# Nanobody substitutions against a molybdopterin synthase sulfur carrier subunit

The target is the molybdopterin synthase sulfur carrier subunit from a Thermoproteota archaeon: MPLVKVKLYMSFREIAGSEEISLYLPDGATVADMLEEISKELPELGRRIEKEDYILMKGGRWPKPHEKLSEGDEFALFPPVGGGSPEVL

The starting nanobody, numbered sequentially like the target: DVQLQESGGGLVQAGGSLRLSCAASGSLSDFFTVGWWRQAPGKEREFVARIVSGRTTHLADSVKGRFTISIDSAENTLALQMNRLKPEDTAVYYCFAKLYSKYWGQGTQVTVSS

Computed backbone of the complex, before any changes:
């Protein structure tokens, strides 16, 4: 079962009450499965994810939903920034 | 950048059907979410249907049993089949995709007359 770490930023830290969360996921689990697990464990953050009000990164890149998780993977999860009503960001 | 273009809107009698399509410039299978939202005059944009990670379908309660959402992988299009249409379904329908950010189409008008 890979152990993955998700660092939280900005208001997501306040929502979660933590600067990071650690997740064990089944072998073969994907990035999409990770987001689903976050939503189950942290329902308030899950509501932001469900509204598509988040940015997810793995290192310096944007992971794809079907990408499989590996032991020790680290992600960053934060709210969209830029103000106003930018539907693109 | 992702570009989305809707088609298939129009005027239809209550009880009728329409099929909306959305063409995308990127592979729809690469998105965390693809779907349809709508906005009636004077109202906020509301959720209609989505497919999460190419697998899990969600529909708003108001359209369950009447609307079906699907992806045509060969054509790289997102479709919304709308059956048994009601006047309250009248709205501009927007194609939506989420990758690292949110992308919206320009919208297509659906008008259901009584």
């Amino acid at each position: 079962m890979p152990l993955v770490k998700v660092k939280l930023y900005m208001s997501f830290r306040e929502i979660a009450g933590s600067e990071e969360i650690s997740l064990y996921l089944p072998d073969g689990a994907t990035v999409a499965d990770m987001l689903e697990e976050i939503s189950k464990e942290l329902p308030e953050l899950g509501r932001r994810i469900e509204k598509e009000d988040y940015i997810l990164m793995k290192g310096g890149r944007w992971p794809k939903p079907h990408e499989k998780l590996s032991e020790g993977d680290e992600f960053a999860l934060f709210p969209p920034v830029g103000g106003g009503s930018p539907e693109v960001l | 950048d992702v570009q989305l273009q809707e088609s298939g809107g129009g005027l239809v009698q209550a009880g009728g059907s329409l099929r909306l399509s959305c063409a995308a410039s990127g592979s729809l299978s690469d998105f965390f979410t693809v779907g349809w939202w709508r906005q009636a005059p004077g109202k906020e944009r509301e959720f209609v249907a989505r497919i999460v990670s190419g697998r899990t379908t969600h529909l708003a309660d108001s359209v369950k049993g009447r609307f079906t959402i699907s992806i045509d992988s060969a054509e790289n299009t997102l479709a919304l089949q709308m059956n048994r249409l009601k006047p309250e379904d009248t709205a501009v329908y927007y194609c939506f995709a989420k990758l690292y950010s949110k992308y919206w189409g320009q919208g297509t008008q659906v008008t259901v007359s009584s």

All structures and binding effects here are computed, not measured.

## Design 1: S29Y/K98P

Ser29 in CDR1 only grazes target Pro65 and His66. Lys98 in CDR3 rests against target Glu52 and Tyr54 and hydrogen bonds to the Tyr54 backbone. S29Y/K98P vs. the starting design: predicted weaker.

No reliable pose emerges. Proline cannot donate a hydrogen bond and may distort CDR3, but the bulky tyrosine could also be responsible.

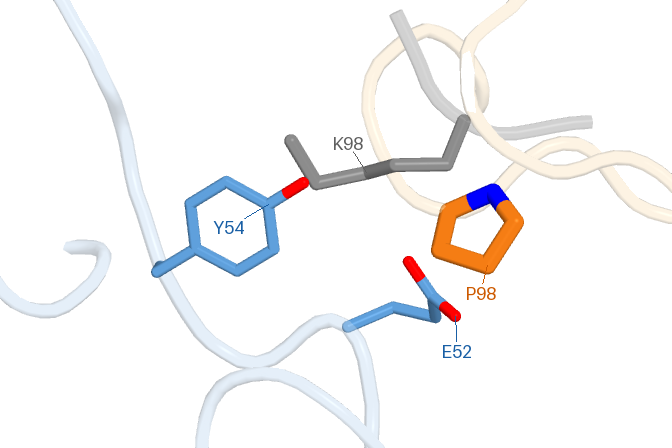
K98P overlaid on the earlier pose by target Glu52 and Tyr54, with the old side chain gray, the new one orange and target residues blue. In every panel, a dashed line is a polar contact in that particular model; the text follows the consensus of the predictions, so the two can differ.

## Design 2: F32Y

The starting design is still the current lead. Its Phe32 in CDR1 sits against target Val31 and Leu35, on a helix, and the Pro63, Lys64 and Pro65 loop. If the binder is given F32Y, it will likely bind worse, by the prediction.

The pose is uncertain. A hydroxyl may be costly to bury in this largely nonpolar patch unless it finds a partner.

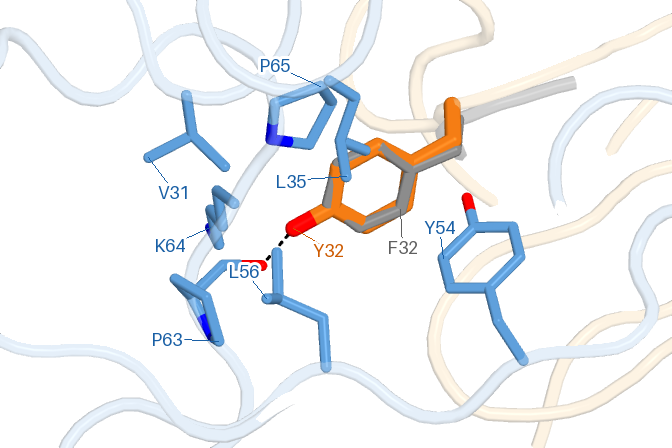
F32Y among target Val31, Leu35 and Pro63 to Pro65.

## Design 3: K98R

This changes only Lys98, the binder's link to the target Tyr54 backbone. My guess from the modelling is that K98R weakens binding.

The binder has no dependable placement. Arginine keeps the charge, so its longer, broader tip may be the problem.

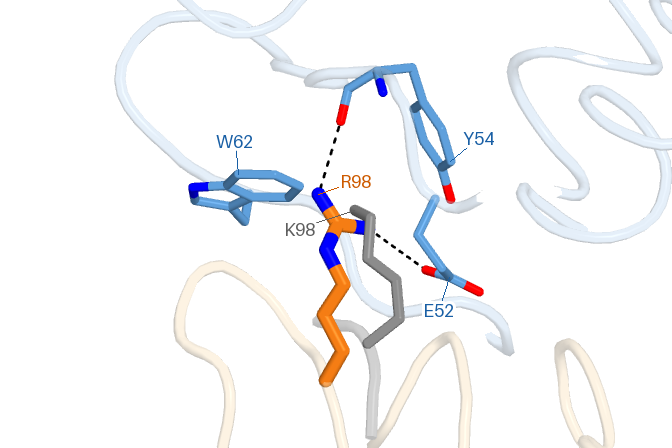
K98R near target Glu52, Tyr54 and Trp62.

## Design 4: F31I

Phe31 in CDR1 makes only glancing contact with target Pro65. Swap in F31I and the design ends up a weaker binder in the model.

The pose is unresolved, and so small a contact does not explain the loss. The ring might help shape CDR1.

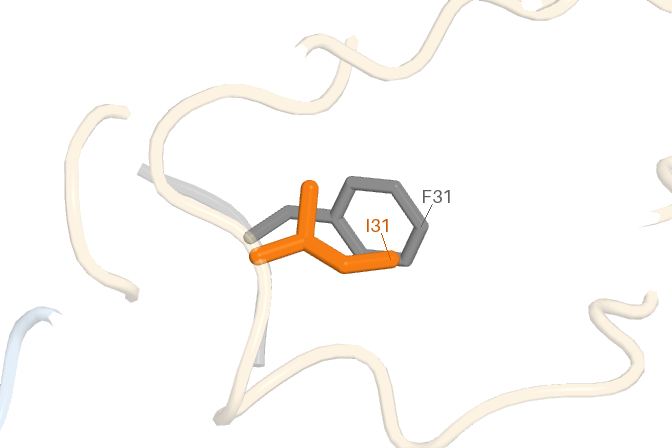
F31I, with no target residue close enough to draw.

## Design 5: D30G/Y100H

Asp30 in CDR1 forms a salt bridge with target Lys64, and Tyr100 in CDR3 leans on target Trp62. D30G/Y100H vs. the current lead: predicted weaker.

No trustworthy pose results. Glycine removes the charge and histidine offers a smaller, more polar ring, so either could matter.

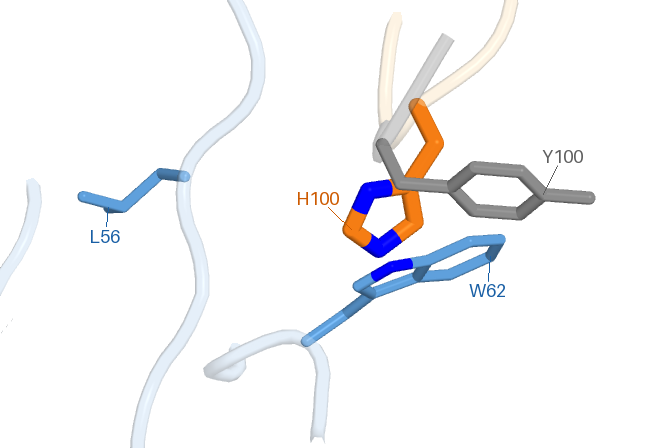
Y100H beside target Leu56 and Trp62.

## Design 6: T33S

Thr33 in CDR1 lies against target Glu52 and hydrogen bonds to it. Given T33S, the binder is expected to bind better.

Serine keeps the hydrogen bond, and the binder's Arg50 gains a salt bridge to the same glutamate. Dropping the methyl group may leave room for both partners. This becomes the current lead.

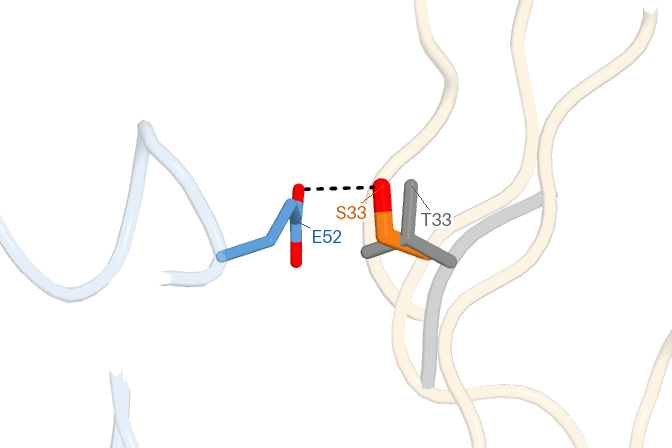
T33S next to target Glu52.

## Design 7: S33H

The binder's new Ser33 hydrogen bonds to target Glu52. Going by the prediction, S33H greatly weakens binding.

The model cannot settle on a pose. Histidine can hydrogen bond too, but its ring is probably too large for a site that prefers serine to threonine.

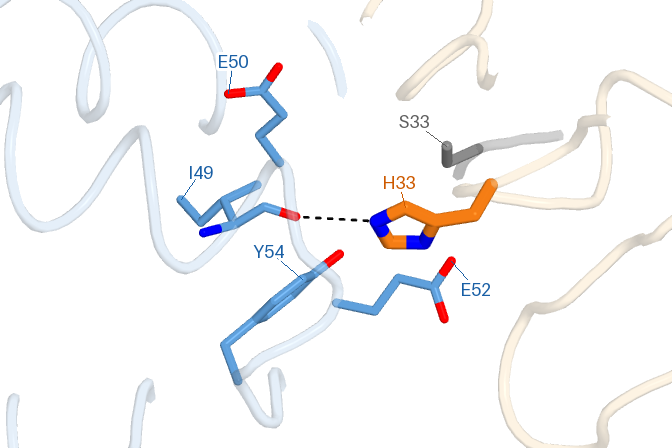
S33H near target Ile49, Glu50, Glu52 and Tyr54.

## Design 8: F31M/S33D

The binder's Phe31 brushes target Pro65, while Ser33 bonds to target Glu52. Swap in F31M/S33D and you get a much weaker predicted binder.

There is no convincing pose. Aspartate would likely repel Glu52, though losing the Phe31 ring was also unfavorable in design 4.

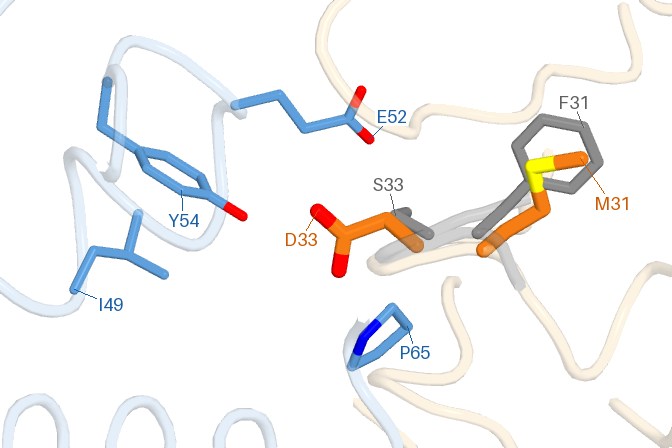
S33D and F31M with target Ile49, Glu52, Tyr54 and Pro65.

## Design 9: K102Y

Lys102 in CDR3 lies along target Glu52 and forms a salt bridge with target Asp53. K102Y vs. the current lead: predicted far weaker.

The placement is unreliable. A neutral ring cannot replace the charge pairing, which probably matters on this acidic loop.

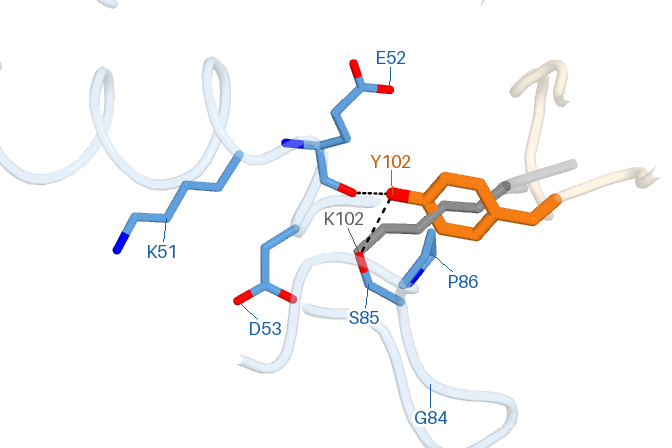
K102Y near target Lys51, Glu52 and Asp53.

## Design 10: R50K

Arg50 in CDR2 touches target Glu50, hydrogen bonds to its backbone and forms a salt bridge with target Glu52. If the binder is given R50K, the model says it will bind much better.

Lysine keeps the hydrogen bond and salt bridge while no longer pressing against Glu50. The binder's Lys102 also gains a hydrogen bond to the target Lys51 backbone. The slimmer side chain may let the surfaces settle together better. This is now the current lead, with T33S retained.

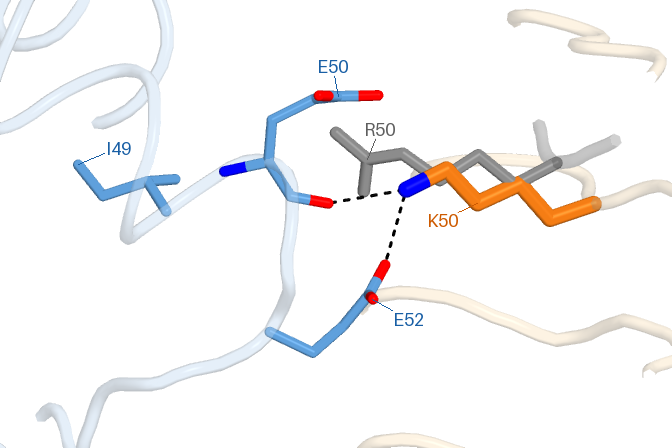
R50K beside target Ile49, Glu50 and Glu52.

## Design 11: F32Y/H58K

The binder's Phe32 covers the patch around target Val31, Leu35 and Pro63 to Pro65. His58 in CDR2 has no lasting target contact. My reading of the model is that F32Y/H58K strengthens binding.

Tyr32 keeps most of the packing and hydrogen bonds to the target Pro63 backbone, while Lys58 forms a salt bridge with target Glu50. F32Y alone was unfavorable in design 2, so either Lys58 outweighs it or the intervening substitutions help the hydroxyl find its partner. Both changes join the current lead.

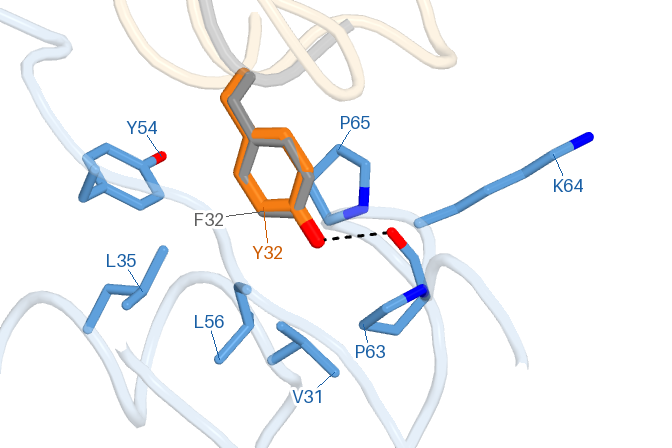
F32Y with target Val31, Leu35 and Pro63 to Pro65.

## Design 12: Y32M/K102T

The binder's Tyr32 fills the nonpolar patch and bonds to the target Pro63 backbone. Lys102 engages target Lys51, Glu52 and Asp53. Swap in Y32M/K102T and predicted binding ends up far weaker.

No clear pose survives. Methionine lacks the ring and hydroxyl, and threonine lacks lysine's reach and charge. Their effects cannot be separated here.

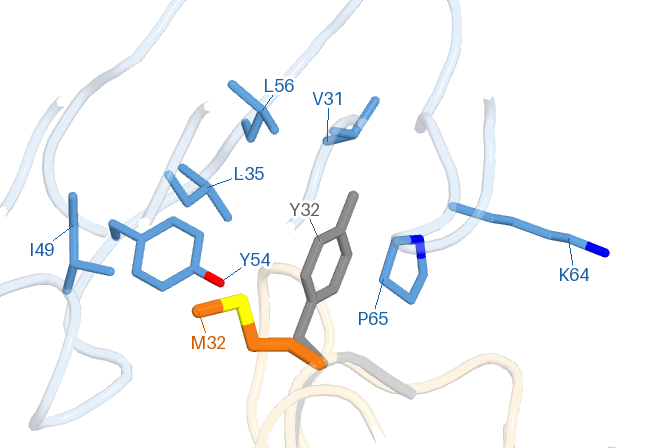
Y32M overlaid on the earlier pose near target Val31, Leu35, Lys64 and Pro65.

## Design 13: Y32F/K50R

These substitutions restore starting residues. The binder's Tyr32 bonds to the target Pro63 backbone, and Lys50 now pairs with both target Glu50 and Glu52. Y32F/K50R vs. the current lead: computed to be far weaker.

Phe32 still packs but has no hydrogen bond. Arg50 keeps the backbone bond and the Glu52 salt bridge but misses the one to Glu50, and the binder's Ser33 loses packing against Glu52. This fits design 10's preference for lysine, without isolating what Tyr32 contributes.

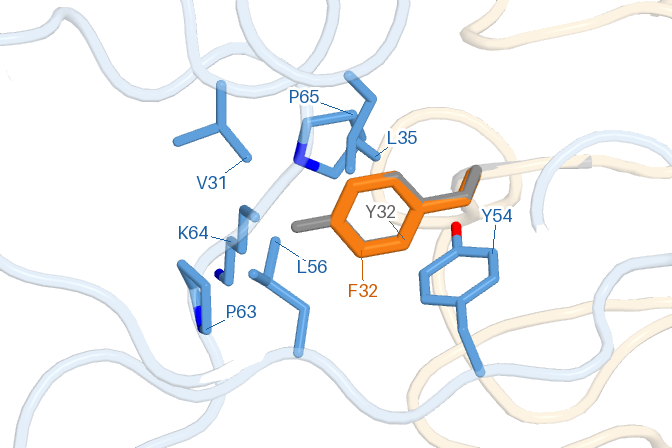
Y32F amid target Val31, Leu35 and Pro63 to Pro65.

## Design 14: D30W

The binder's Asp30 rests on target Lys64 and pairs with its charge. With D30W, the binder will likely bind much worse, according to the model.

Tryptophan still touches Lys64 but cannot form the salt bridge, and the binder's Tyr32 loses contact with that lysine. Lys58 gains some packing on target Glu50, evidently too little to compensate. Charge pairing seems to matter more than bulk here.

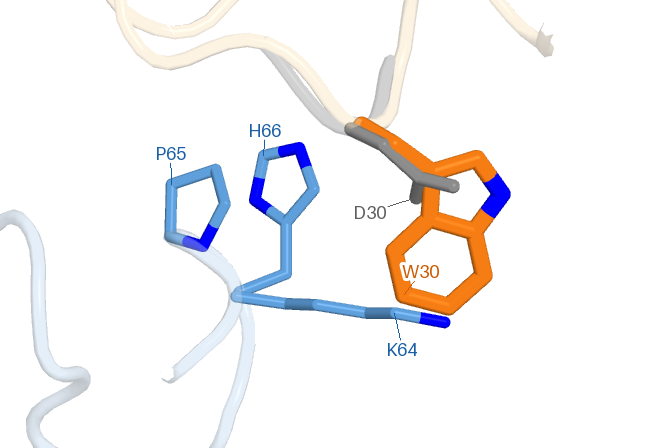
D30W by target Lys64, Pro65 and His66.

## Design 15: S29Q/D30E

The binder's Ser29 skims target Pro65 and His66, next to Asp30's salt bridge with target Lys64. My guess, based on the prediction, is that S29Q/D30E weakens binding sharply.

Gln29 finds no steady partner, and Glu30 lies against His66 instead of Lys64. The binder also loses Tyr32's contact with Lys64, Ser33's packing on target Glu52 and Lys102's bond to the target Lys51 backbone. The acid's length may matter as well as its charge, although Gln29 could contribute.

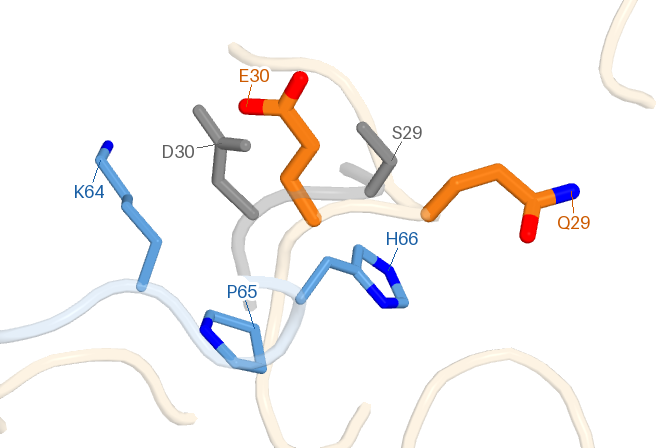
D30E and S29Q alongside target Lys64, Pro65 and His66.

## Design 16: K98L

The binder's Lys98 packs against target Glu52 and Tyr54 and bonds to the Tyr54 backbone. Swap in K98L and the result is a weaker predicted binder.

Leucine preserves the packing but loses the hydrogen bond, and the binder's Lys102 loses its bond to the target Lys51 backbone. Taken with K98R, this suggests the site wants lysine's particular combination of a slim chain and a terminal amine.

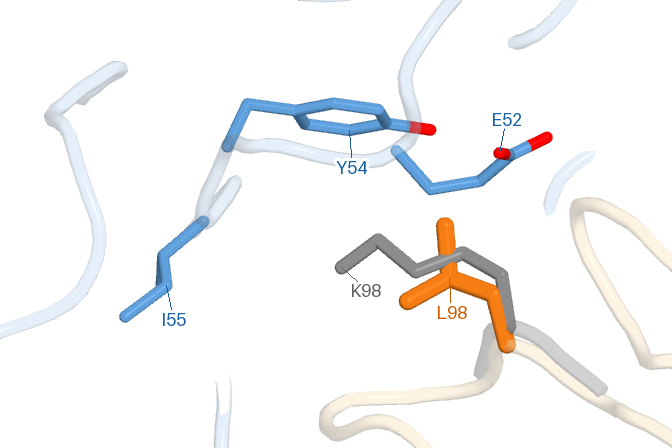
K98L next to target Glu52, Tyr54 and Ile55.

## Design 17: D30I/K58E

The binder's Asp30 and Lys58 form salt bridges with target Lys64 and Glu50, respectively. D30I/K58E vs. the current lead: predicted far weaker.

The model finds no credible pose. Isoleucine removes one charge pairing and glutamate likely turns the other into repulsion, so both may contribute.

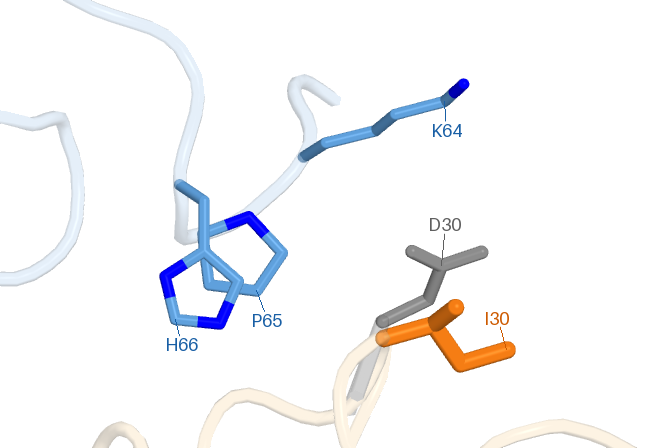
D30I near target Lys64, Pro65 and His66.

## What this target wants

The best overall is design 11, carrying F32Y/T33S/R50K/H58K. It has a confidently modelled interface and is predicted to bind far better than the start.

Its sequence: DVQLQESGGGLVQAGGSLRLSCAASGSLSDFYSVGWWRQAPGKEREFVAKIVSGRTTKLADSVKGRFTISIDSAENTLALQMNRLKPEDTAVYYCFAKLYSKYWGQGTQVTVSS

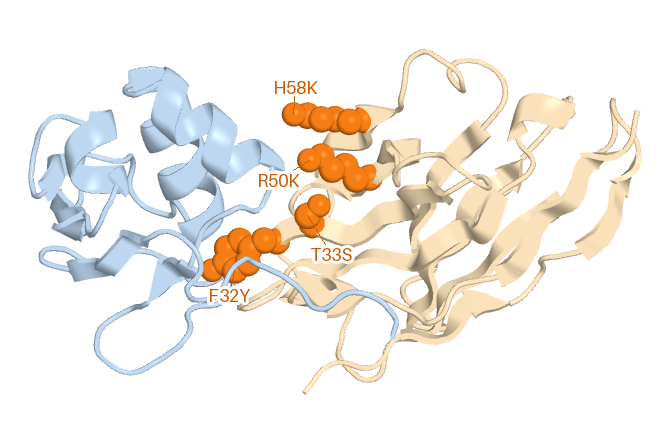
The final complex, with the target pale blue, the binder pale orange and side chains that differ from the start as orange spheres.

The predictions favor positive charge facing the target's acidic stretch of Glu50, Glu52 and Asp53, supplied by binder lysines at 50, 58, 98 and 102. Shape appears to matter too, since lysine beats arginine at both 50 and 98. Binder position 33 does best with serine, a small hydrogen bond donor to target Glu52.

At the target's Pro63 to Pro65 loop, the predictions favor binder Asp30 paired with Lys64 and an aromatic ring at 32 that also reaches target Val31 and Leu35. Tyrosine appears in the best design, but its benefit is never shown alone. Binder Tyr100 on target Trp62, Phe96 on target Glu52, and Arg55 paired with target Asp33 and Glu36 complete the interface. Of these, Tyr100 changes only in a pair and the others are untested.

The predictions argue against bulk or negative charge at binder position 33, removing or reversing the lysine charges, and replacing Asp30. They also favor keeping Phe31, even though it hardly meets the target.